Engineer: A tyrosine on a helix sits in the middle of this site on a bacterial DUF433 domain-containing protein, and the binder facing it is a nanobody.

The target sequence is MSAVETYVRNDEHGVMRVGSTRVMLDSVVAAFQRGDSPESILQQYPSLSLEAVYGAITYYLAHRDEVDDYLRRQEQVWDEERARNADKPDPVTERLRLLKQARDRAG

The starting nanobody is EVQLVESGGGVVQPGGSLRLSCAASGFTSETLMEYWYRQAAGIERELIASIFLKGSVNYVDSVKGRFTISRDNSENTMYLQMNSLRAEDTGLYYCAALMFNSPHRLDFYWGQGTLVTVSS

Predicted structure:
């Protein structure tokens, strides 16, 4: 078993996460960019340690272009997923819609 | 003005040892985190060791057990003791530090780098 060797890791789906936690690097970087203090970030993500918050901020500052590109790609993936889902109602919603139409016709 | 200056690099045989130093000057506040990075030819700069203000240390697996990071607060100097050196440890070694430059401004500083060459 290996200990956490860096403050930012890629999970099995390519998502950058902080230390051994489920907290995404995206979240810490967004808070940092808003001007939140490291202590405020820790309060928002209590599974982190202050060291891990500093480590994540360092990773971003040391790899600015890479992380900005990553964040842009993550936003594009999410936007594409939302657009795809917007064209197709989920099965439960569609079934409820059809049942409502049948009831309205029956009067 | 914050400055970080590495020293102690050189040429060493496999299995040998080197001690790198990172002298820091121009600080207006205490460092929050300090780091050693290395960069081999054709590869991105990689974090290899860190030391937190309160003394916690971390290493990547490839150097764990061989390298030791430490700090002398009285001399404002960080060290990297490198033992059992291998050819793949060859590269430029940079120190780096995270600190507040003002009450609300968190800045990250790099040193200039010191070259370590491990060859027979």

Analyst: That is the target's Tyr54. Residues are numbered sequentially along each chain, not by an antibody scheme. Every structure and effect here is a prediction, with no experiment behind it. Each step mutates the best design so far, the template, and is compared with it.

Engineer: In CDR1, Tyr35 packs against the target's Thr58 and hydrogen-bonds to it. What does Y35D do?

Analyst: It is predicted to weaken binding, and the template stays. No reliable pose emerges, but aspartate is probably too short to replace the ring and its hydroxyl.

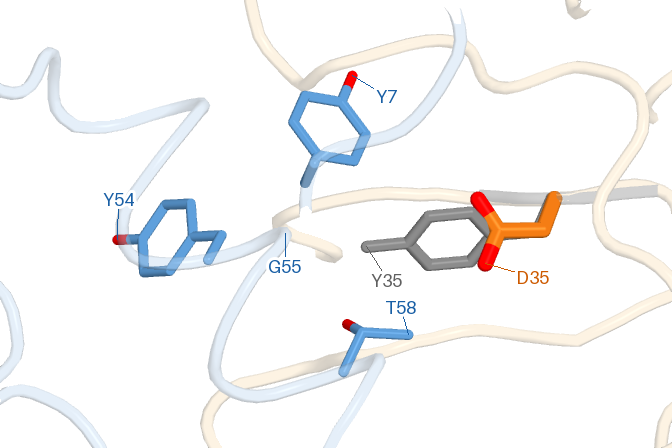
Y35D overlaid on the template's pose, with the old side chain gray, the new one orange, and target Tyr7, Tyr54, Gly55 and Thr58 blue. Throughout, dashed lines are the polar contacts of just the one model drawn; the text follows the consensus of the predictions, so the two can differ.

Engineer: Phe108 in CDR3 rests on target Thr58, Leu61 and Ala62. How about F108L?

Analyst: That mutation is expected to enhance affinity greatly, and it enters the template. Leucine touches the same residues, so a smaller, branched hydrophobe may simply fit this helical surface better.

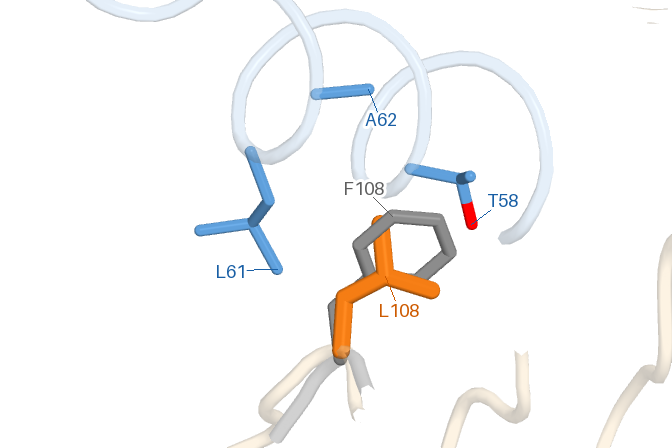
F108L beside target Thr58, Leu61 and Ala62.

Engineer: L98W changes a CDR3 leucine lying against target Tyr54. How does it fare?

Analyst: It scores far below the template and is dropped. The variant cannot be placed with confidence; the bulky indole plausibly crowds the target helix.

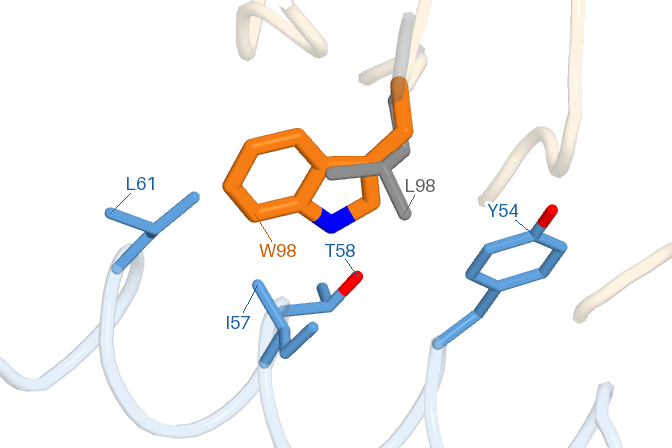
L98W overlaid on the template's pose, with target Tyr54, Ile57, Thr58 and Leu61.

Engineer: CDR2's Phe52 contacts target Leu50, Glu51 and Tyr54. What happens with F52N?

Analyst: Binding is predicted to diminish sharply, so phenylalanine stays. The pose is uncertain, though a small polar amide presumably cannot supply the ring's packing surface.

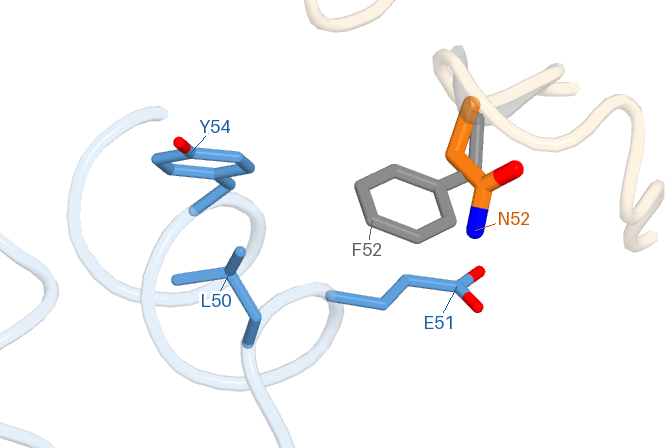
F52N overlaid on the template's pose, with target Leu50, Glu51 and Tyr54.

Engineer: And M99I, at a CDR3 position with no consistent target contact?

Analyst: The calculation disfavors it, and Met99 remains. Isoleucine makes no lasting contact either, so the contacts leave this result unexplained.

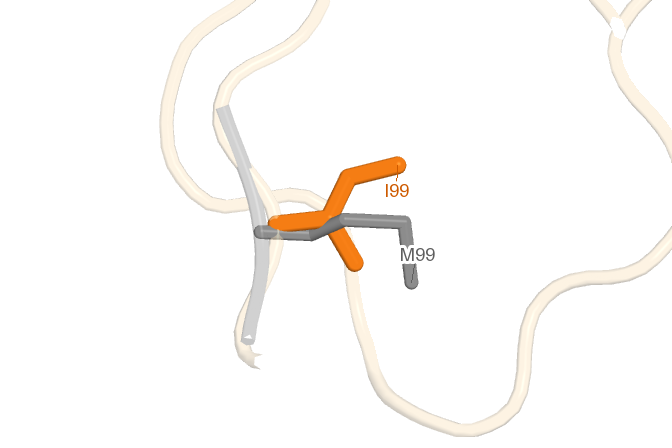
M99I, with no target residue near enough to draw.

Engineer: Ser56 in CDR2 hydrogen-bonds to target Glu51. What about S56N?

Analyst: It scores about level with the template, which keeps serine. Asparagine also bonds to Glu51, suggesting that either polar group serves.

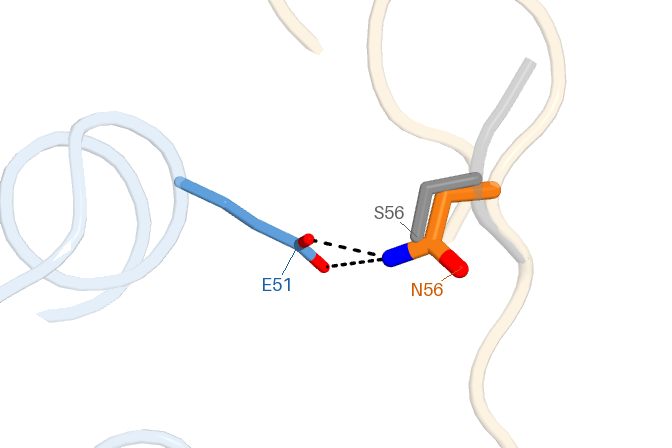
S56N next to target Glu51.

Engineer: In the current template, Asn58 of CDR2 only grazes target Tyr7. What does N58K bring?

Analyst: It is predicted to strengthen binding and is carried forward. Lysine forms a salt bridge with target Glu51, which likely outweighs a contact lost elsewhere, between the binder's Phe100 and target Pro38.

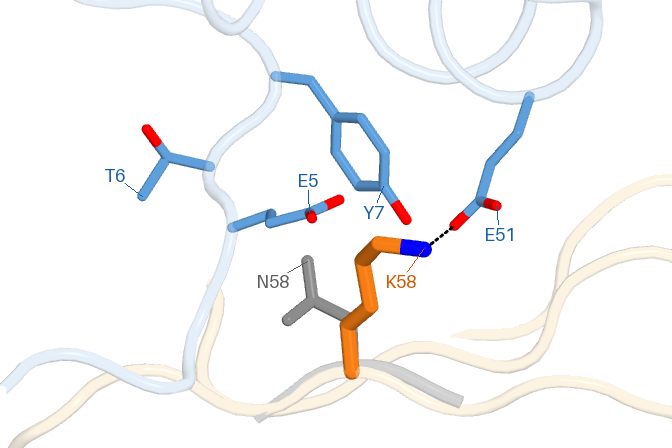
N58K with target Glu5, Thr6, Tyr7 and Glu51.

Engineer: Pro103 in CDR3 has no regular partner on the target. How does P103K compare?

Analyst: It scores above the template and replaces it. Lysine finds no steady partner either, but the binder's Phe100 again meets target Pro38. Removing proline's backbone constraint may let the loop settle differently.

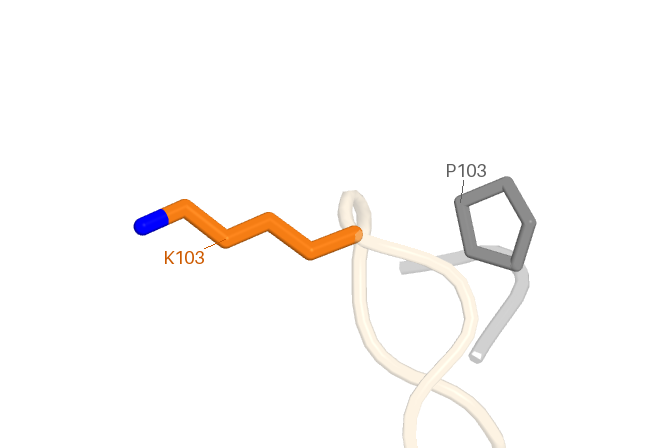
P103K with the earlier binder overlaid on the new pose and no target residue close enough to draw.

Engineer: Back in CDR2, Phe52 now leans on target Glu51 and Tyr54. What does F52H do?

Analyst: It is expected to reduce affinity substantially and is set aside. Histidine keeps both partners, yet the binder's Phe100 loses target Pro38, and its Leu106 loses target Phe32. A smaller, more polar ring may seat the nanobody less snugly.

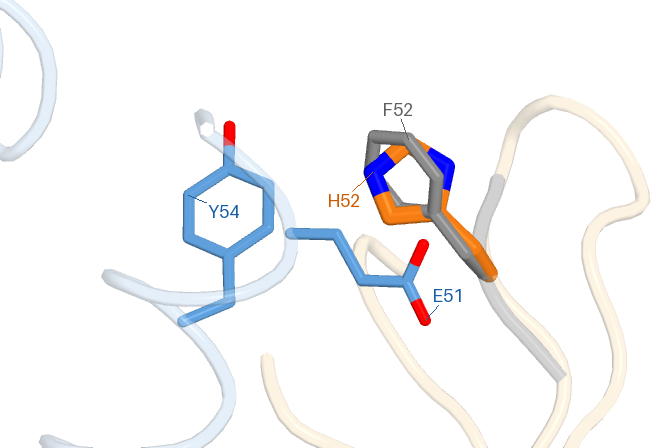
F52H against target Glu51 and Tyr54.

Engineer: Leu32 in CDR1 also touches target Tyr54. And L32Y?

Analyst: That step is strongly disfavored by the calculation, so leucine stays. The new tyrosine still reaches Tyr54, but the binder's Ser50 stops packing against target Tyr7. Perhaps the larger side chain shifts the binding face.

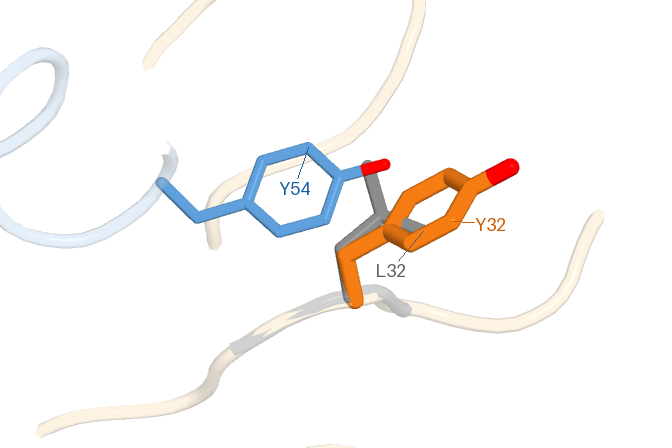
L32Y beside target Tyr54.

Engineer: The template's Lys58 lies along target Tyr7 and pairs with Glu51. What follows from K58L?

Analyst: Predicted affinity is essentially unchanged, and lysine is retained. Leucine gives up the salt bridge and rests on target Thr6 and Tyr7, so packing apparently compensates for the charge pair.

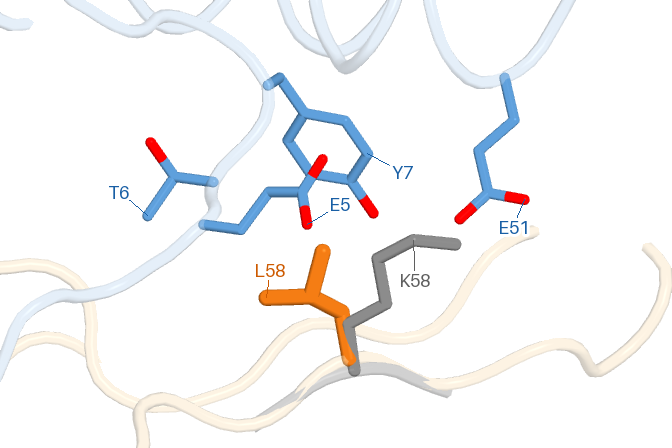
K58L with target Glu5, Thr6, Tyr7 and Glu51.

Engineer: And K58R, starting from those same lysine contacts?

Analyst: The calculation has no real preference, so the template stands. Arginine preserves both the packing against target Tyr7 and the salt bridge to Glu51, as might be expected of another long, positive side chain.

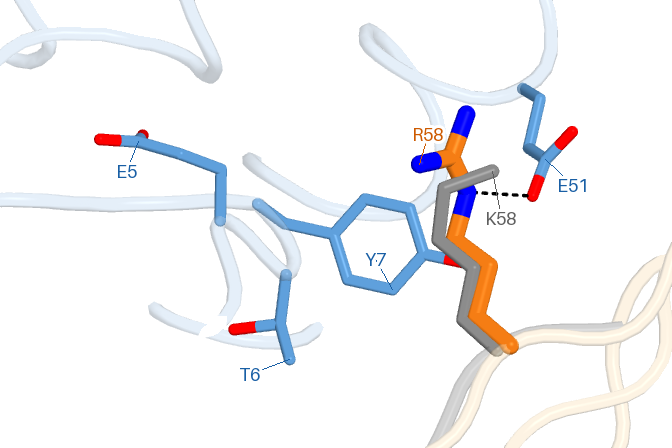
K58R with target Glu5, Thr6, Tyr7 and Glu51.

Engineer: Ser50 in CDR2 sits against target Tyr7 and hydrogen-bonds to it. How does S50R fare?

Analyst: It is predicted to weaken binding severely and is not kept. There is no dependable pose to inspect, but arginine probably cannot fit the space that serine occupies.

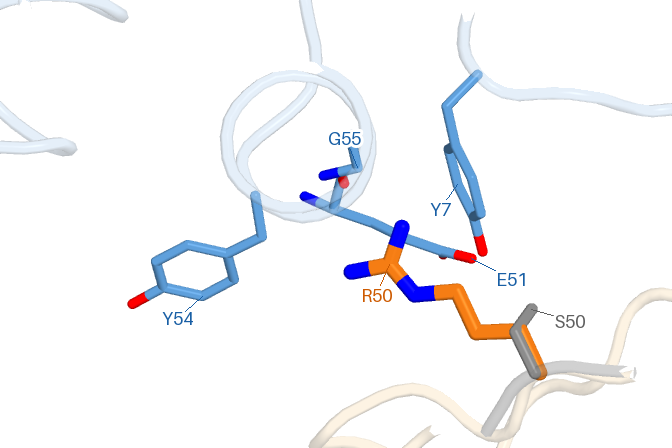
S50R overlaid on the template's pose, with target Tyr7, Glu51, Tyr54 and Gly55.

Engineer: CDR3's Leu106 lies among target Phe32, Pro38, Tyr54 and Ile57. What about L106Q?

Analyst: The variant scores far below the template, and leucine remains. Its placement is unclear. A polar amide would likely lose contact with water in this hydrophobic patch and gain little in return.

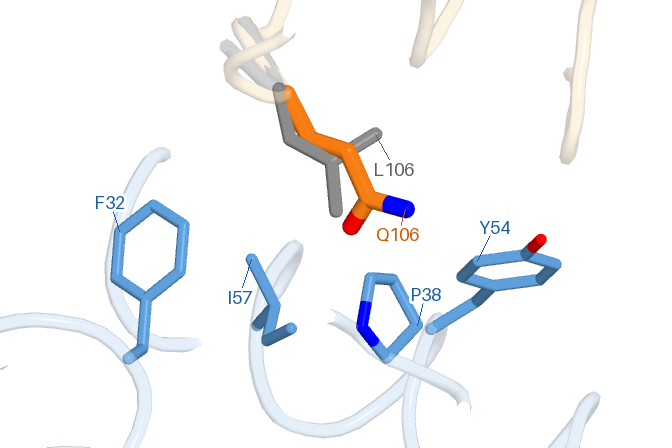
L106Q overlaid on the template's pose, with target Phe32, Pro38, Tyr54 and Ile57.

Engineer: S56H revisits the CDR2 serine bonded to target Glu51. What is the outcome?

Analyst: Expected affinity hardly moves, so serine stays. Histidine keeps a hydrogen bond to Glu51, although the binder's Ser50 loses its packing against target Tyr7. The position seems to tolerate donors of different sizes.

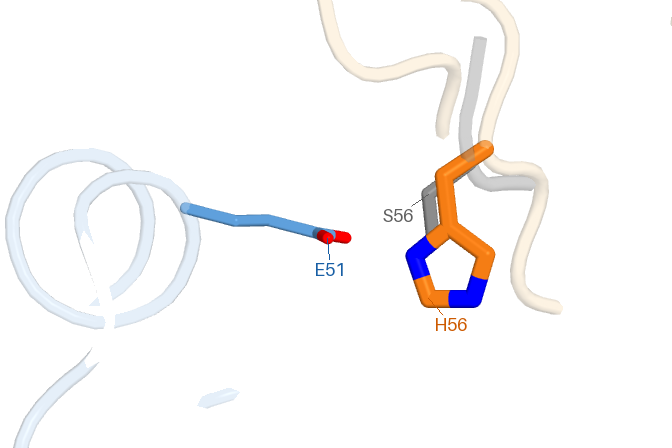
S56H next to target Glu51.

Engineer: F52W changes the CDR2 ring that covers target Glu51 and Tyr54. How does it compare?

Analyst: It is predicted to diminish binding and is left out. Tryptophan touches Glu51 but no longer Tyr54, and framework Leu47 comes away from target Tyr7. Alongside the asparagine and histidine variants, this suggests that both size and hydrophobicity matter here.

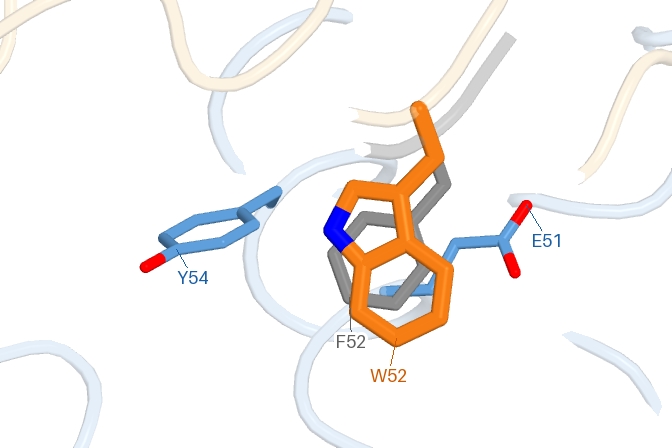
F52W with target Glu51 and Tyr54.

Engineer: Which design ranks highest overall?

Analyst: The one carrying N58K+P103K+F108L, which scores far above the start and has a confidently predicted interface.

Its sequence is EVQLVESGGGVVQPGGSLRLSCAASGFTSETLMEYWYRQAAGIERELIASIFLKGSVKYVDSVKGRFTISRDNSENTMYLQMNSLRAEDTGLYYCAALMFNSKHRLDLYWGQGTLVTVSS

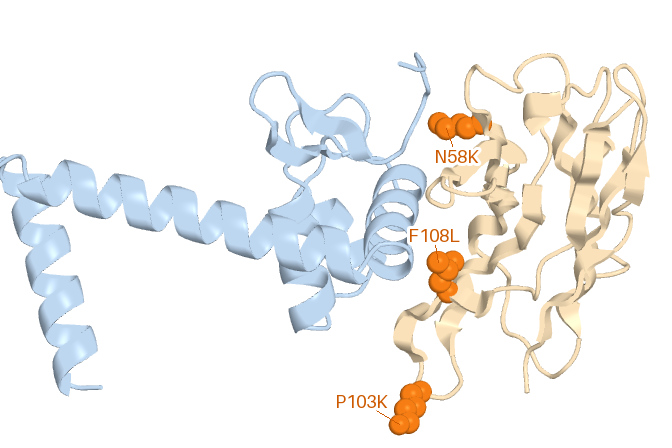
The whole final complex, with the target pale blue, the binder pale orange, and side chains that differ from the start as orange spheres.

Engineer: What does this target want from a binder?

Analyst: The predictions favor closely fitted hydrophobic side chains. The binder's Leu32, Phe52 and Leu98 surround target Tyr54, along with Met33, which no step varies. In CDR3, Leu106 fills the patch by target Phe32, Pro38 and Ile57, while Leu108 suits target Thr58, Leu61 and Ala62 much better than phenylalanine does.

Around that core, they favor the binder's Tyr35 hydrogen-bonding to target Thr58, and its small Ser50 to target Tyr7. There is more freedom near target Glu51. Binder position 56 accepts serine, asparagine or histidine, and position 58 does about equally well with lysine, arginine or leucine. Away from direct contact, CDR3 is modelled to prefer methionine to isoleucine at 99 and lysine to proline at 103.

The calculation argues against bulky replacements at binder positions 32, 50, 52 and 98, polar ones at 52 and 106, and a short acid at 35.